# Substitutions in a minibinder against a bacterial 3-oxoacyl-ACP reductase

Target, a bacterial 3-oxoacyl-ACP reductase (possibly one domain of it): MIERRYGKIINISSQAGRYASELAGPYYAAAKAGQLGFTRQLALKLGPYGIYVNAITPGVIISGPRVEKMWLTSTEKDRQEMVSKIPLRRLGMAEEIANVVVFLASDESSYITGVTIDVNGGRFMS

Starting minibinder, 83 residues: MFILIILKNVEDKELVERVVSELMEIREEHDNVEKVEVFIELEEDGEIRYSALVKDRETGEVKPVDTVGSVSEFIERIEEAAS

Backbone model:
């Protein structure tokens, strides 16, 4: 069935905000490079079988009601510190990650495989 | 937490959006989870089947979520496995 199976593999990696707190510059770059390598190798291997492999690297995301409440109850200073490093000057939403996943899962992305898409409001540019 | 989503013959955009949103919320609620691998397939009978593997960060234990046919039950089972 591999010869006639179609598949979309989408890896959602760790959030950029988490990387900033746990990995300083060079470590963040190394962790991201590892994810790019994994995605590329699987895409190369599985592409002949019609299986697409892509990755998304989310930025700082309001992922649900708990995170939203925490964000809304933060001080103006804390919010400004967070968003000052983001070109779009806001956090992302879970649905904005989902929209990219939907695109990568659809026929509209039929010539895209092996990529990692940063969905981070411009916080990090590769 | 890494989230790996494997879709076979599934192009229902609303379904994918719901699954991703729920997994993103689970990701924030369960920091003990290293990885969730989700498998969603549209079968020949027209039914959508959901299964998953949930890996604990500290013990390395992998808990399966056996095949179910409803997204609501699927999410509940993942939350149970992540607990």
């Amino acid at each position: 069935m591999i010869e006639r199976r179609y598949g979309k593999i989408i890896n959602i990696s760790s959030q950029a905000g988490r990387y900033a707190s746990e990995l300083a510059g060079p470590y963040y770059a190394a962790a991201k490079a590892g994810q790019l390598g994994f995605t590329r190798q699987l895409a190369l291997k599985l592409g002949p079988y019609g299986i697409y492999v892509n990755a998304i690297t989310p930025g700082v995301i309001i992922s649900g009601p708990r995170v939203e409440k925490m964000w809304l109850t933060s001080t103006e200073k804390d919010r400004q510190e967070m968003v000052s490093k983001i070109p779009l000057r806001r956090l992302g939403m879970a649905e904005e990650i989902a929209n990219v996943v939907v695109f990568l899962a659809s026929d509209e992305s039929s010539y895209i495989t092996g990529v990692t898409i940063d969905v981070n409001g411009g916080r990090f540019m590769s | 937490m890494f989230i790996l989503i494997i879709l076979k013959n599934v192009e229902d955009k609303e379904l994918v959006e719901r699954v991703v949103s729920e997994l993103m919320e689970i990701r924030e609620e369960h920091d003990n989870v290293e990885k969730v691998e989700v498998f969603i397939e549209l079968e020949e009978d027209g039914e959508i089947r959901y299964s998953a593997l949930v890996k604990d960060r500290e013990t390395g234990e992998v808990k399966p979520v056996d095949t179910v046919g409803s997204v609501s039950e699927f999410i509940e089972r993942i939350e149970e496995a992540a607990s």

The site combined an exposed strand of the target, around K8 to I12, with a neighbouring helix, A94 to A105, and a segment running from I61 to V67. In the starting model, the binder's first strand paired with the target strand through the backbones of binder I3, I5 and L7. The binder's first helix lay along the target helix and reached target G64 and V67 at its far end.

All structures and rankings here came from computation, and no affinity was measured. Each candidate was built from the working design, the highest-ranked sequence up to that point, and compared with it.

## 1. I5G/V16E

Binder I5, in the first strand, formed a backbone hydrogen bond with target I10, while V16, in the first helix, packed against target V102. The candidate ranked far lower and was discarded.

No reliable binding arrangement was predicted. Glycine tends to destabilize strands, and glutamate is costly to bury against valine, so either substitution could have been responsible.

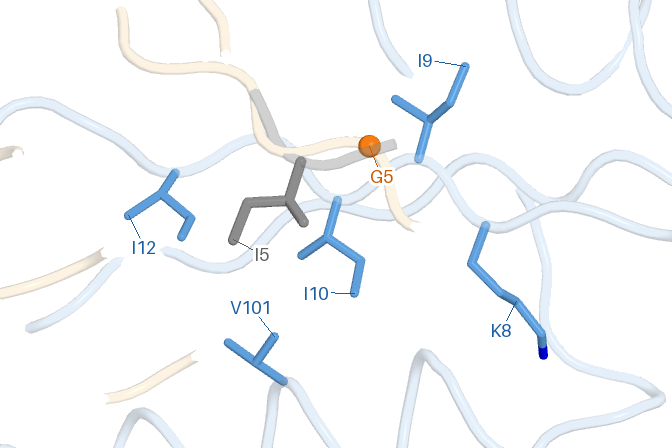
I5G near target K8, I9, I10, I12 and V101, with the old side chain in gray, the new one in orange and target residues in blue. Each close-up shows one of several predicted models, with close polar atoms joined by dashes; the text follows the consensus of the predictions, so the two can differ.

## 2. E41K

Binder E41 sat in the second strand and had no consistent contact with the target. Reversing its charge left the ranking about level, and the substitution was not kept. Lysine made no lasting contact either, which probably explains the indifference.

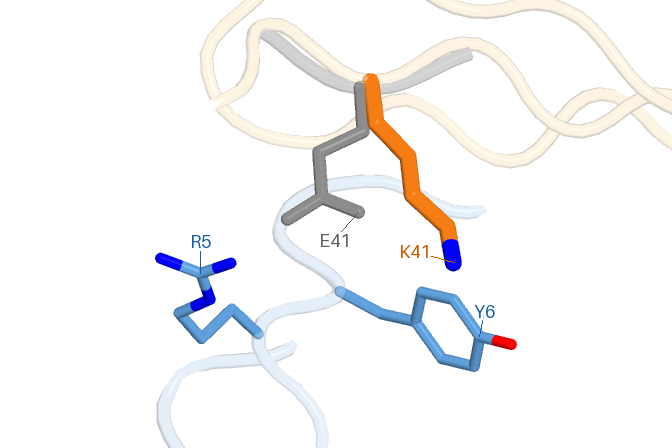
E41K with target R5 and Y6.

## 3. K8D/E11N

Both binder residues lay near like charges: K8, in the first strand, rested against target R5, and E11, in the following loop, was close to target D107. The pair ranked lower and was dropped.

D8 formed a salt bridge with target R5, and N11 grazed target A105 and S106. These contacts do not explain the decline, and they show that better-looking charge pairing need not improve a design.

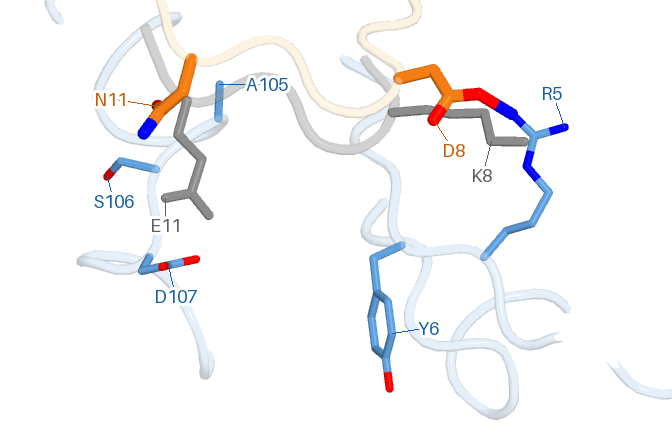
K8D/E11N with target R5, Y6, A105, S106 and D107.

## 4. R27Q

Binder R27, late in the first helix, packed against target S14. With glutamine there, the ranking hardly moved, so the starting sequence remained the working design.

Q27 only brushed target S14, while the backbone of binder M1 gained a hydrogen bond to that serine. Arginine's length and charge appeared dispensable.

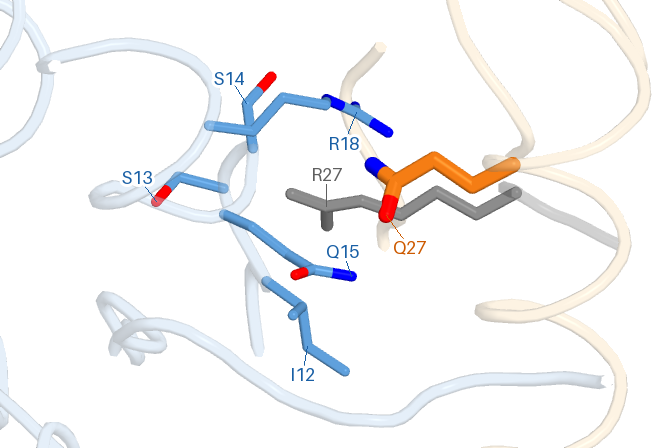
R27Q beside target I12, S13, S14, Q15 and R18.

## 5. I5F

Binder I5 took part in the strand pairing through its backbone bond to target I10. Phenylalanine ranked lower and was not adopted.

F5 preserved that bond and packed on target I12, but binder I3 lost its own packing there. Binder K8 also came near the like charge of target R4. The larger ring may have displaced its neighbours, trading an existing contact for a new one.

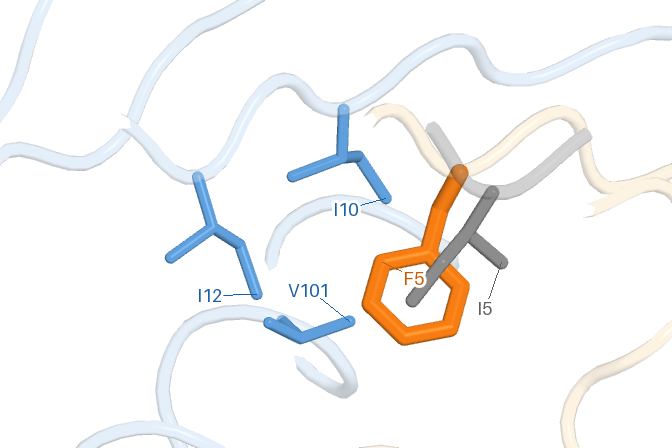
I5F with target I10, I12 and V101.

## 6. E25K

Binder E25, in the first helix, lay against target G64. The lysine candidate ranked higher and became the working design.

K25 itself made only glancing contact with target S63 and G64. Elsewhere, binder K13 gained a salt bridge to target E108, binder M24 packed on target A94, and binder E28 hydrogen-bonded to the backbone of target S63. Binder L4 and E17 lost packing against target I9 and A98, respectively. The benefit may have come from a resettling of the helix more than from any direct lysine contact.

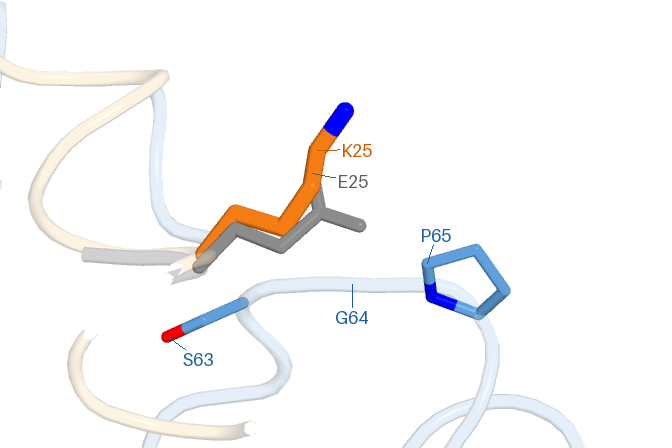
E25K next to target S63, G64 and P65.

## 7. F2V

Binder F2, at the start of the first strand, packed on target S14. Valine ranked about the same and was set aside.

V2 touched target S13 instead, and binder R27 lost a hydrogen bond to that residue's backbone. This polar part of the site seemed to have little need for an aromatic ring.

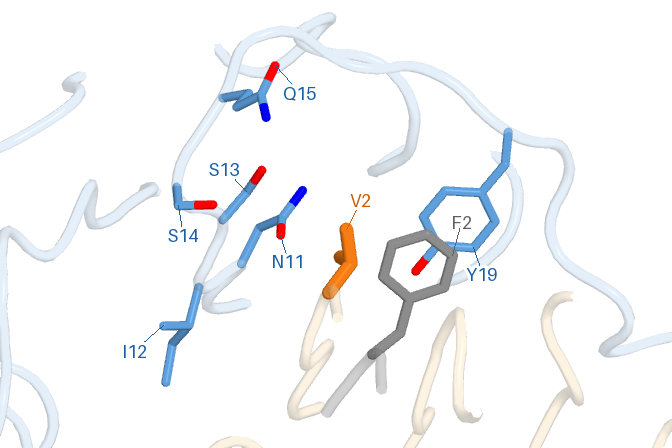
F2V alongside target N11 to Q15 and Y19.

## 8. E17F

Binder E17, in the first helix, sat close to another negative charge, target E95. Replacing it with phenylalanine produced a higher-ranking candidate, which was carried forward with E25K.

F17 packed against target E95, A98 and V102. The backbone of binder M24 gained a hydrogen bond to target S63, while binder E28 lost its contacts there. The substitution both removed a likely repulsion and covered a largely nonpolar patch, and this comparison could not separate the two effects.

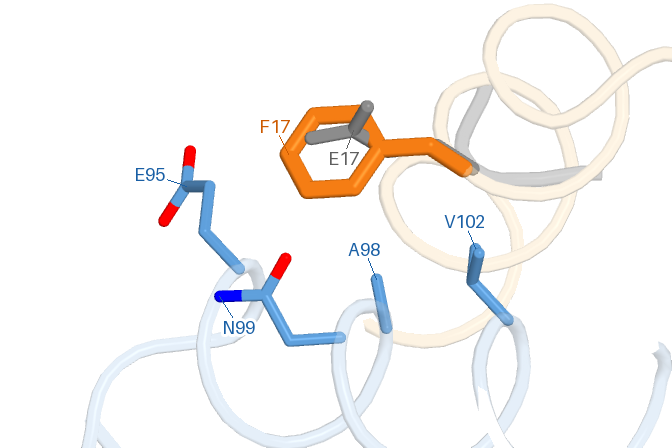
E17F facing target E95, A98, N99 and V102.

## 9. M24L

From the first helix, binder M24 reached target I12, P58, A94 and I97, and its backbone bonded to target S63. Leucine made little difference to the ranking, and methionine stayed.

L24 packed on target I61, A94 and I97, although binder E29 and D31 lost their interactions with target R66. The hydrophobic pocket apparently accommodated either side chain.

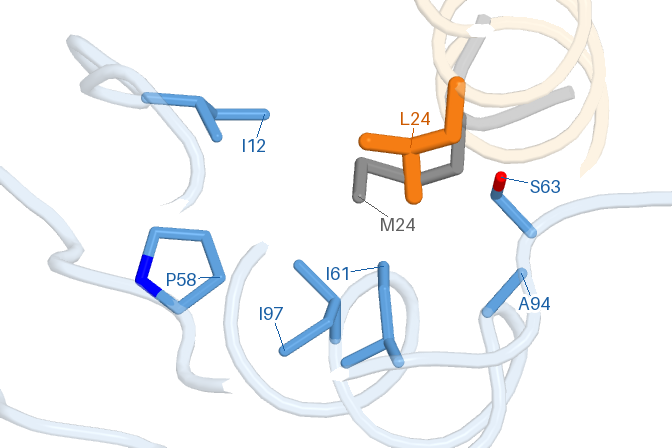
M24L among target I12, P58, I61, S63, A94 and I97.

## 10. E28W/E44A

Binder E28, near the end of the first helix, packed on target V67, whereas E44 lay in a loop with no regular target contact. The candidate ranked level with the working design and was not retained.

W28 still touched target V67 and added a bond from its backbone to target R66. A44 remained out of contact. There seemed to be room for tryptophan at this edge, but no evident reward.

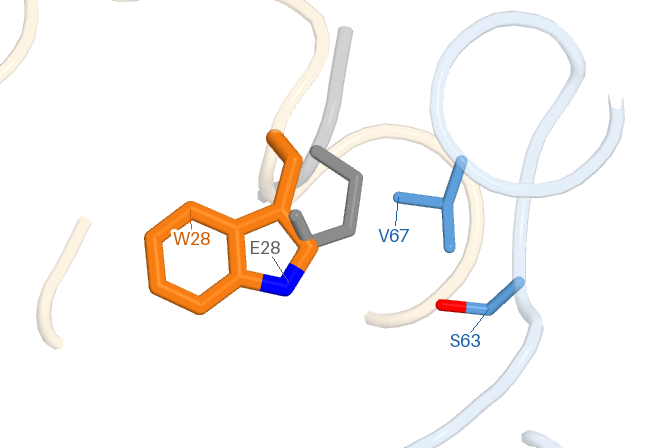
E28W with target S63 and V67.

## 11. M1L/V20H

Binder M1, at the chain's tip, skimmed target I12 and S14. Binder V20, in the first helix, packed on target A98 and V101. Together the substitutions ranked far lower and were abandoned.

L1 lay against target S14 and made a backbone bond with it. H20 touched target I12, I97, A98 and V101, but binder M24 lost its contacts with target I12, S63 and A94. A larger, polar ring crowding a hydrophobic seam is a plausible cause, though V20H was not tested alone.

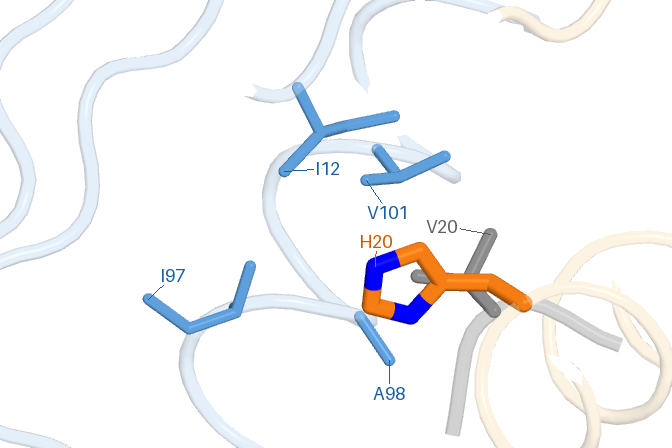
V20H among target I12, I97, A98 and V101.

## 12. F17E/D31S

Binder F17 covered target E95, A98 and V102, and D31, in the loop after the first helix, formed a salt bridge with target R66. This combination ranked lower, so both residues were left as they were.

E17 barely reached target A98, N99 and V102. S31 had no stable contact, and binder E29 also let go of target R66. The decline agreed with the earlier preference for phenylalanine over glutamate, but the lost salt bridge may have contributed.

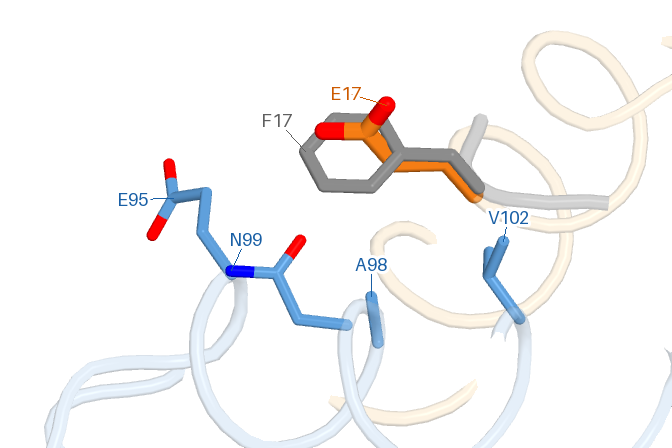
F17E with target E95, A98, N99 and V102.

## 13. L4E

Binder L4, in the first strand, packed against target N11. The ranking was essentially unchanged with glutamate, which was not taken forward.

E4 touched target I9 and N11. Strand side chains alternate in direction, so this one presumably pointed away from the face carrying binder I3 and I5, toward surroundings that could tolerate a charge.

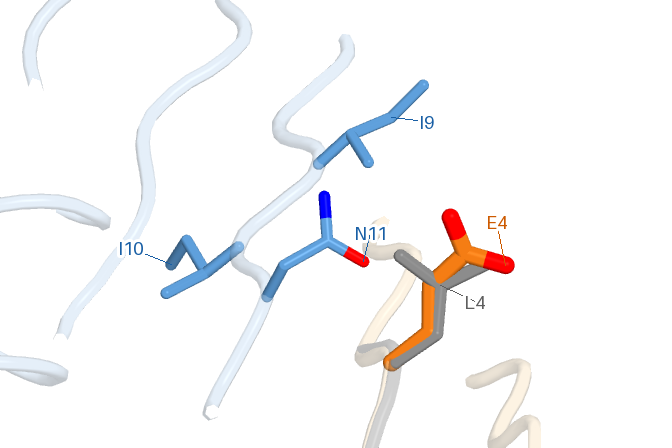
L4E opposite target I9, I10 and N11.

## 14. S21I/R27Q

In the first helix, binder S21 only grazed target A94, E95 and A98, and binder R27 hydrogen-bonded to the backbone of target S13. The candidate ranked higher, and both substitutions joined the working design.

I21 packed against all three residues that serine had grazed. Q27 made no persistent contact, while binder M1 gained a backbone bond with target S14. R27Q alone had been neutral in the starting sequence, which suggests that isoleucine supplied the gain by filling space between the helices, although the background had since changed.

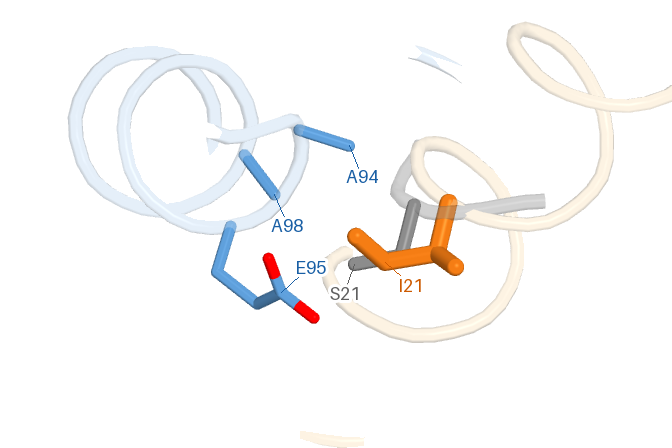
S21I facing target A94, E95 and A98.

## 15. V10A/I21A

Binder V10, in the loop before the first helix, lightly touched target Y6 and A105. Binder I21 packed on target A94, E95 and A98. The double alanine candidate ranked lower and was rejected.

A10 lost contact, and A21 kept only a faint touch on target A98. This fitted a need for nonpolar bulk at binder position 21, though V10A could have shared in the loss.

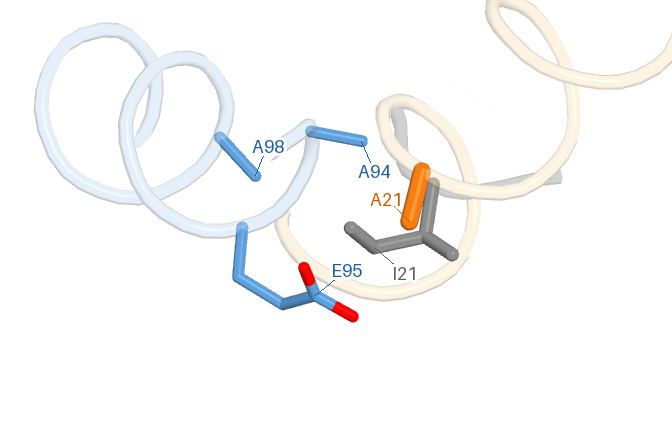
I21A with target A94, E95 and A98.

## 16. L7M/E11N

Binder L7, in the first strand, packed on target K8 and shared a backbone bond with it. Binder E11 hydrogen-bonded to target Y6 and lay near target D107. The ranking stayed about where it was, and neither substitution was kept.

M7 retained the contacts with target K8 and extended to target I10 and A105, while N11 disengaged. The tolerance of E11N here hinted that K8D had caused the decline in candidate 3, but neither was isolated.

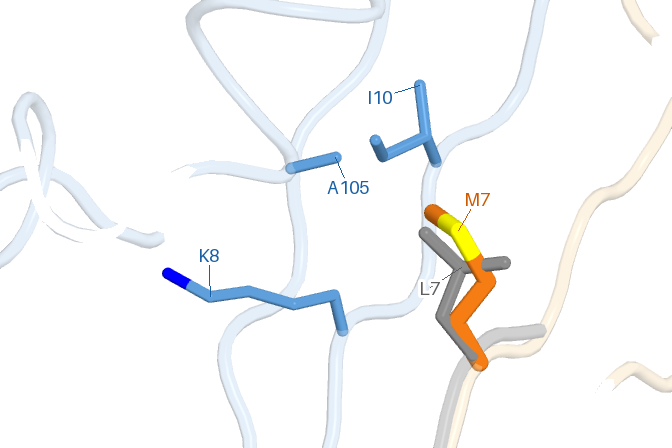
L7M near target K8, I10 and A105.

## 17. K13H/E29K

Binder K13, early in the first helix, packed on target V102 and formed a salt bridge with target E108. At the other end, binder E29 skimmed target P65 and R66. This candidate ranked neither clearly higher nor lower, and the working design stood.

H13 touched target V102 and S106 without the salt bridge, and K29 just brushed target R66. That bridge was probably not essential.

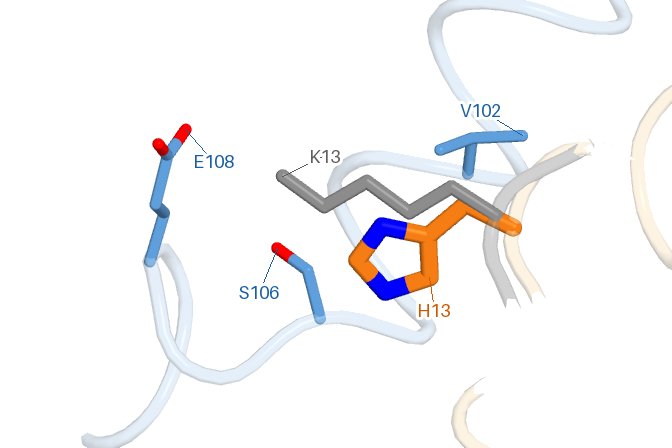
K13H with target V102, S106 and E108.

## 18. F17N

Binder F17 lay across target E95, A98 and V102. Asparagine ranked about equally and did not replace it.

N17 made only light contact with target A98, N99 and V102, and binder I21 lost its packing on target A94. Since a small, neutral residue sufficed, the gain from E17F may have owed more to removing the negative charge than to adding a ring. Binder I21, absent then, may also have made the ring less important.

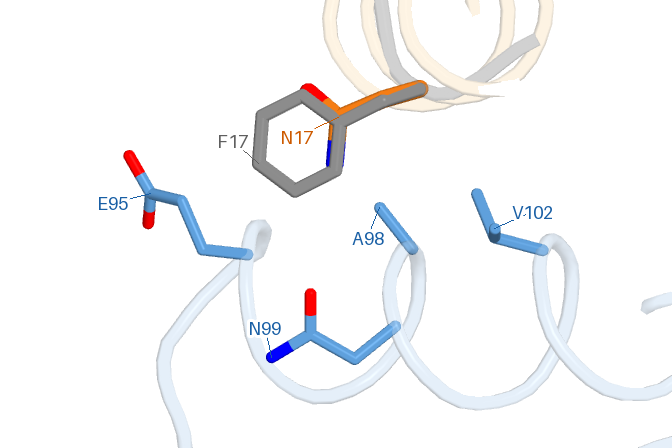
F17N beside target E95, A98, N99 and V102.

## 19. I6A/F17Y

Binder I6, in the first strand, packed on target I9, while F17 rested on target E95, A98 and V102. The pair brought no appreciable change in rank and was not adopted.

Y17 reproduced phenylalanine's contacts. A6 only grazed target K8 and I9, and binder N9 lost a backbone bond with target Y6. Binder L4 picked up packing on target I9, perhaps offsetting the smaller side chain.

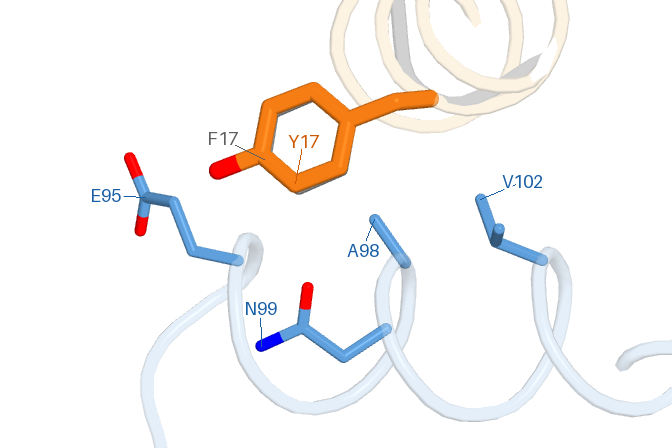
F17Y with target E95, A98, N99 and V102.

## The final design and the target's preferences

The best design overall was candidate 14, which carried E17F/S21I/E25K/R27Q. It ranked far higher than the starting sequence, and its interface was predicted with confidence.

Final sequence: MFILIILKNVEDKELVFRVVIELMKIQEEHDNVEKVEVFIELEEDGEIRYSALVKDRETGEVKPVDTVGSVSEFIERIEEAAS

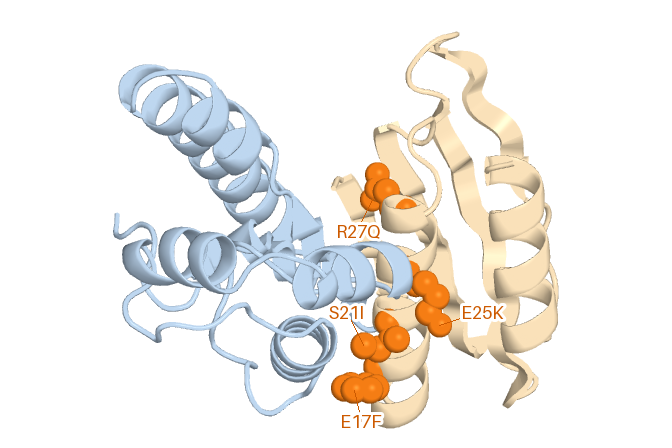
The final complex, with the target in pale blue, the binder in pale orange and side chains that differ from the start as orange spheres.

The predictions favored a binder that extended the target's exposed strand, pairing binder I3, I5 and L7 with target I12, I10 and K8. Isoleucine was preferred to phenylalanine at binder position 5, whereas positions 2, 4, 6 and 7 accepted the alternatives tried.

Against the target helix, they favored well-fitted hydrophobic side chains: binder V16 on target V102, binder V20 on target A98 and V101, binder I21 over target A94, E95 and A98, and methionine or leucine at binder position 24 against target A94 and I97. Binder position 17, beside target E95, did best uncharged, with phenylalanine, tyrosine and asparagine faring similarly. Lysine was preferred to glutamate at binder position 25, near target P65. In the final model, binder E28 and D31 also paired with target R66, although E28 appeared replaceable.

The predictions argued against glutamate at binder position 17 and extra bulk at position 5. Paired substitutions also warned, less conclusively, against glycine at 5, aspartate at 8, charged or polar residues at 16 and 20, and a small side chain at 21. Additional contacts or a new salt bridge were not enough on their own to raise a design's predicted standing.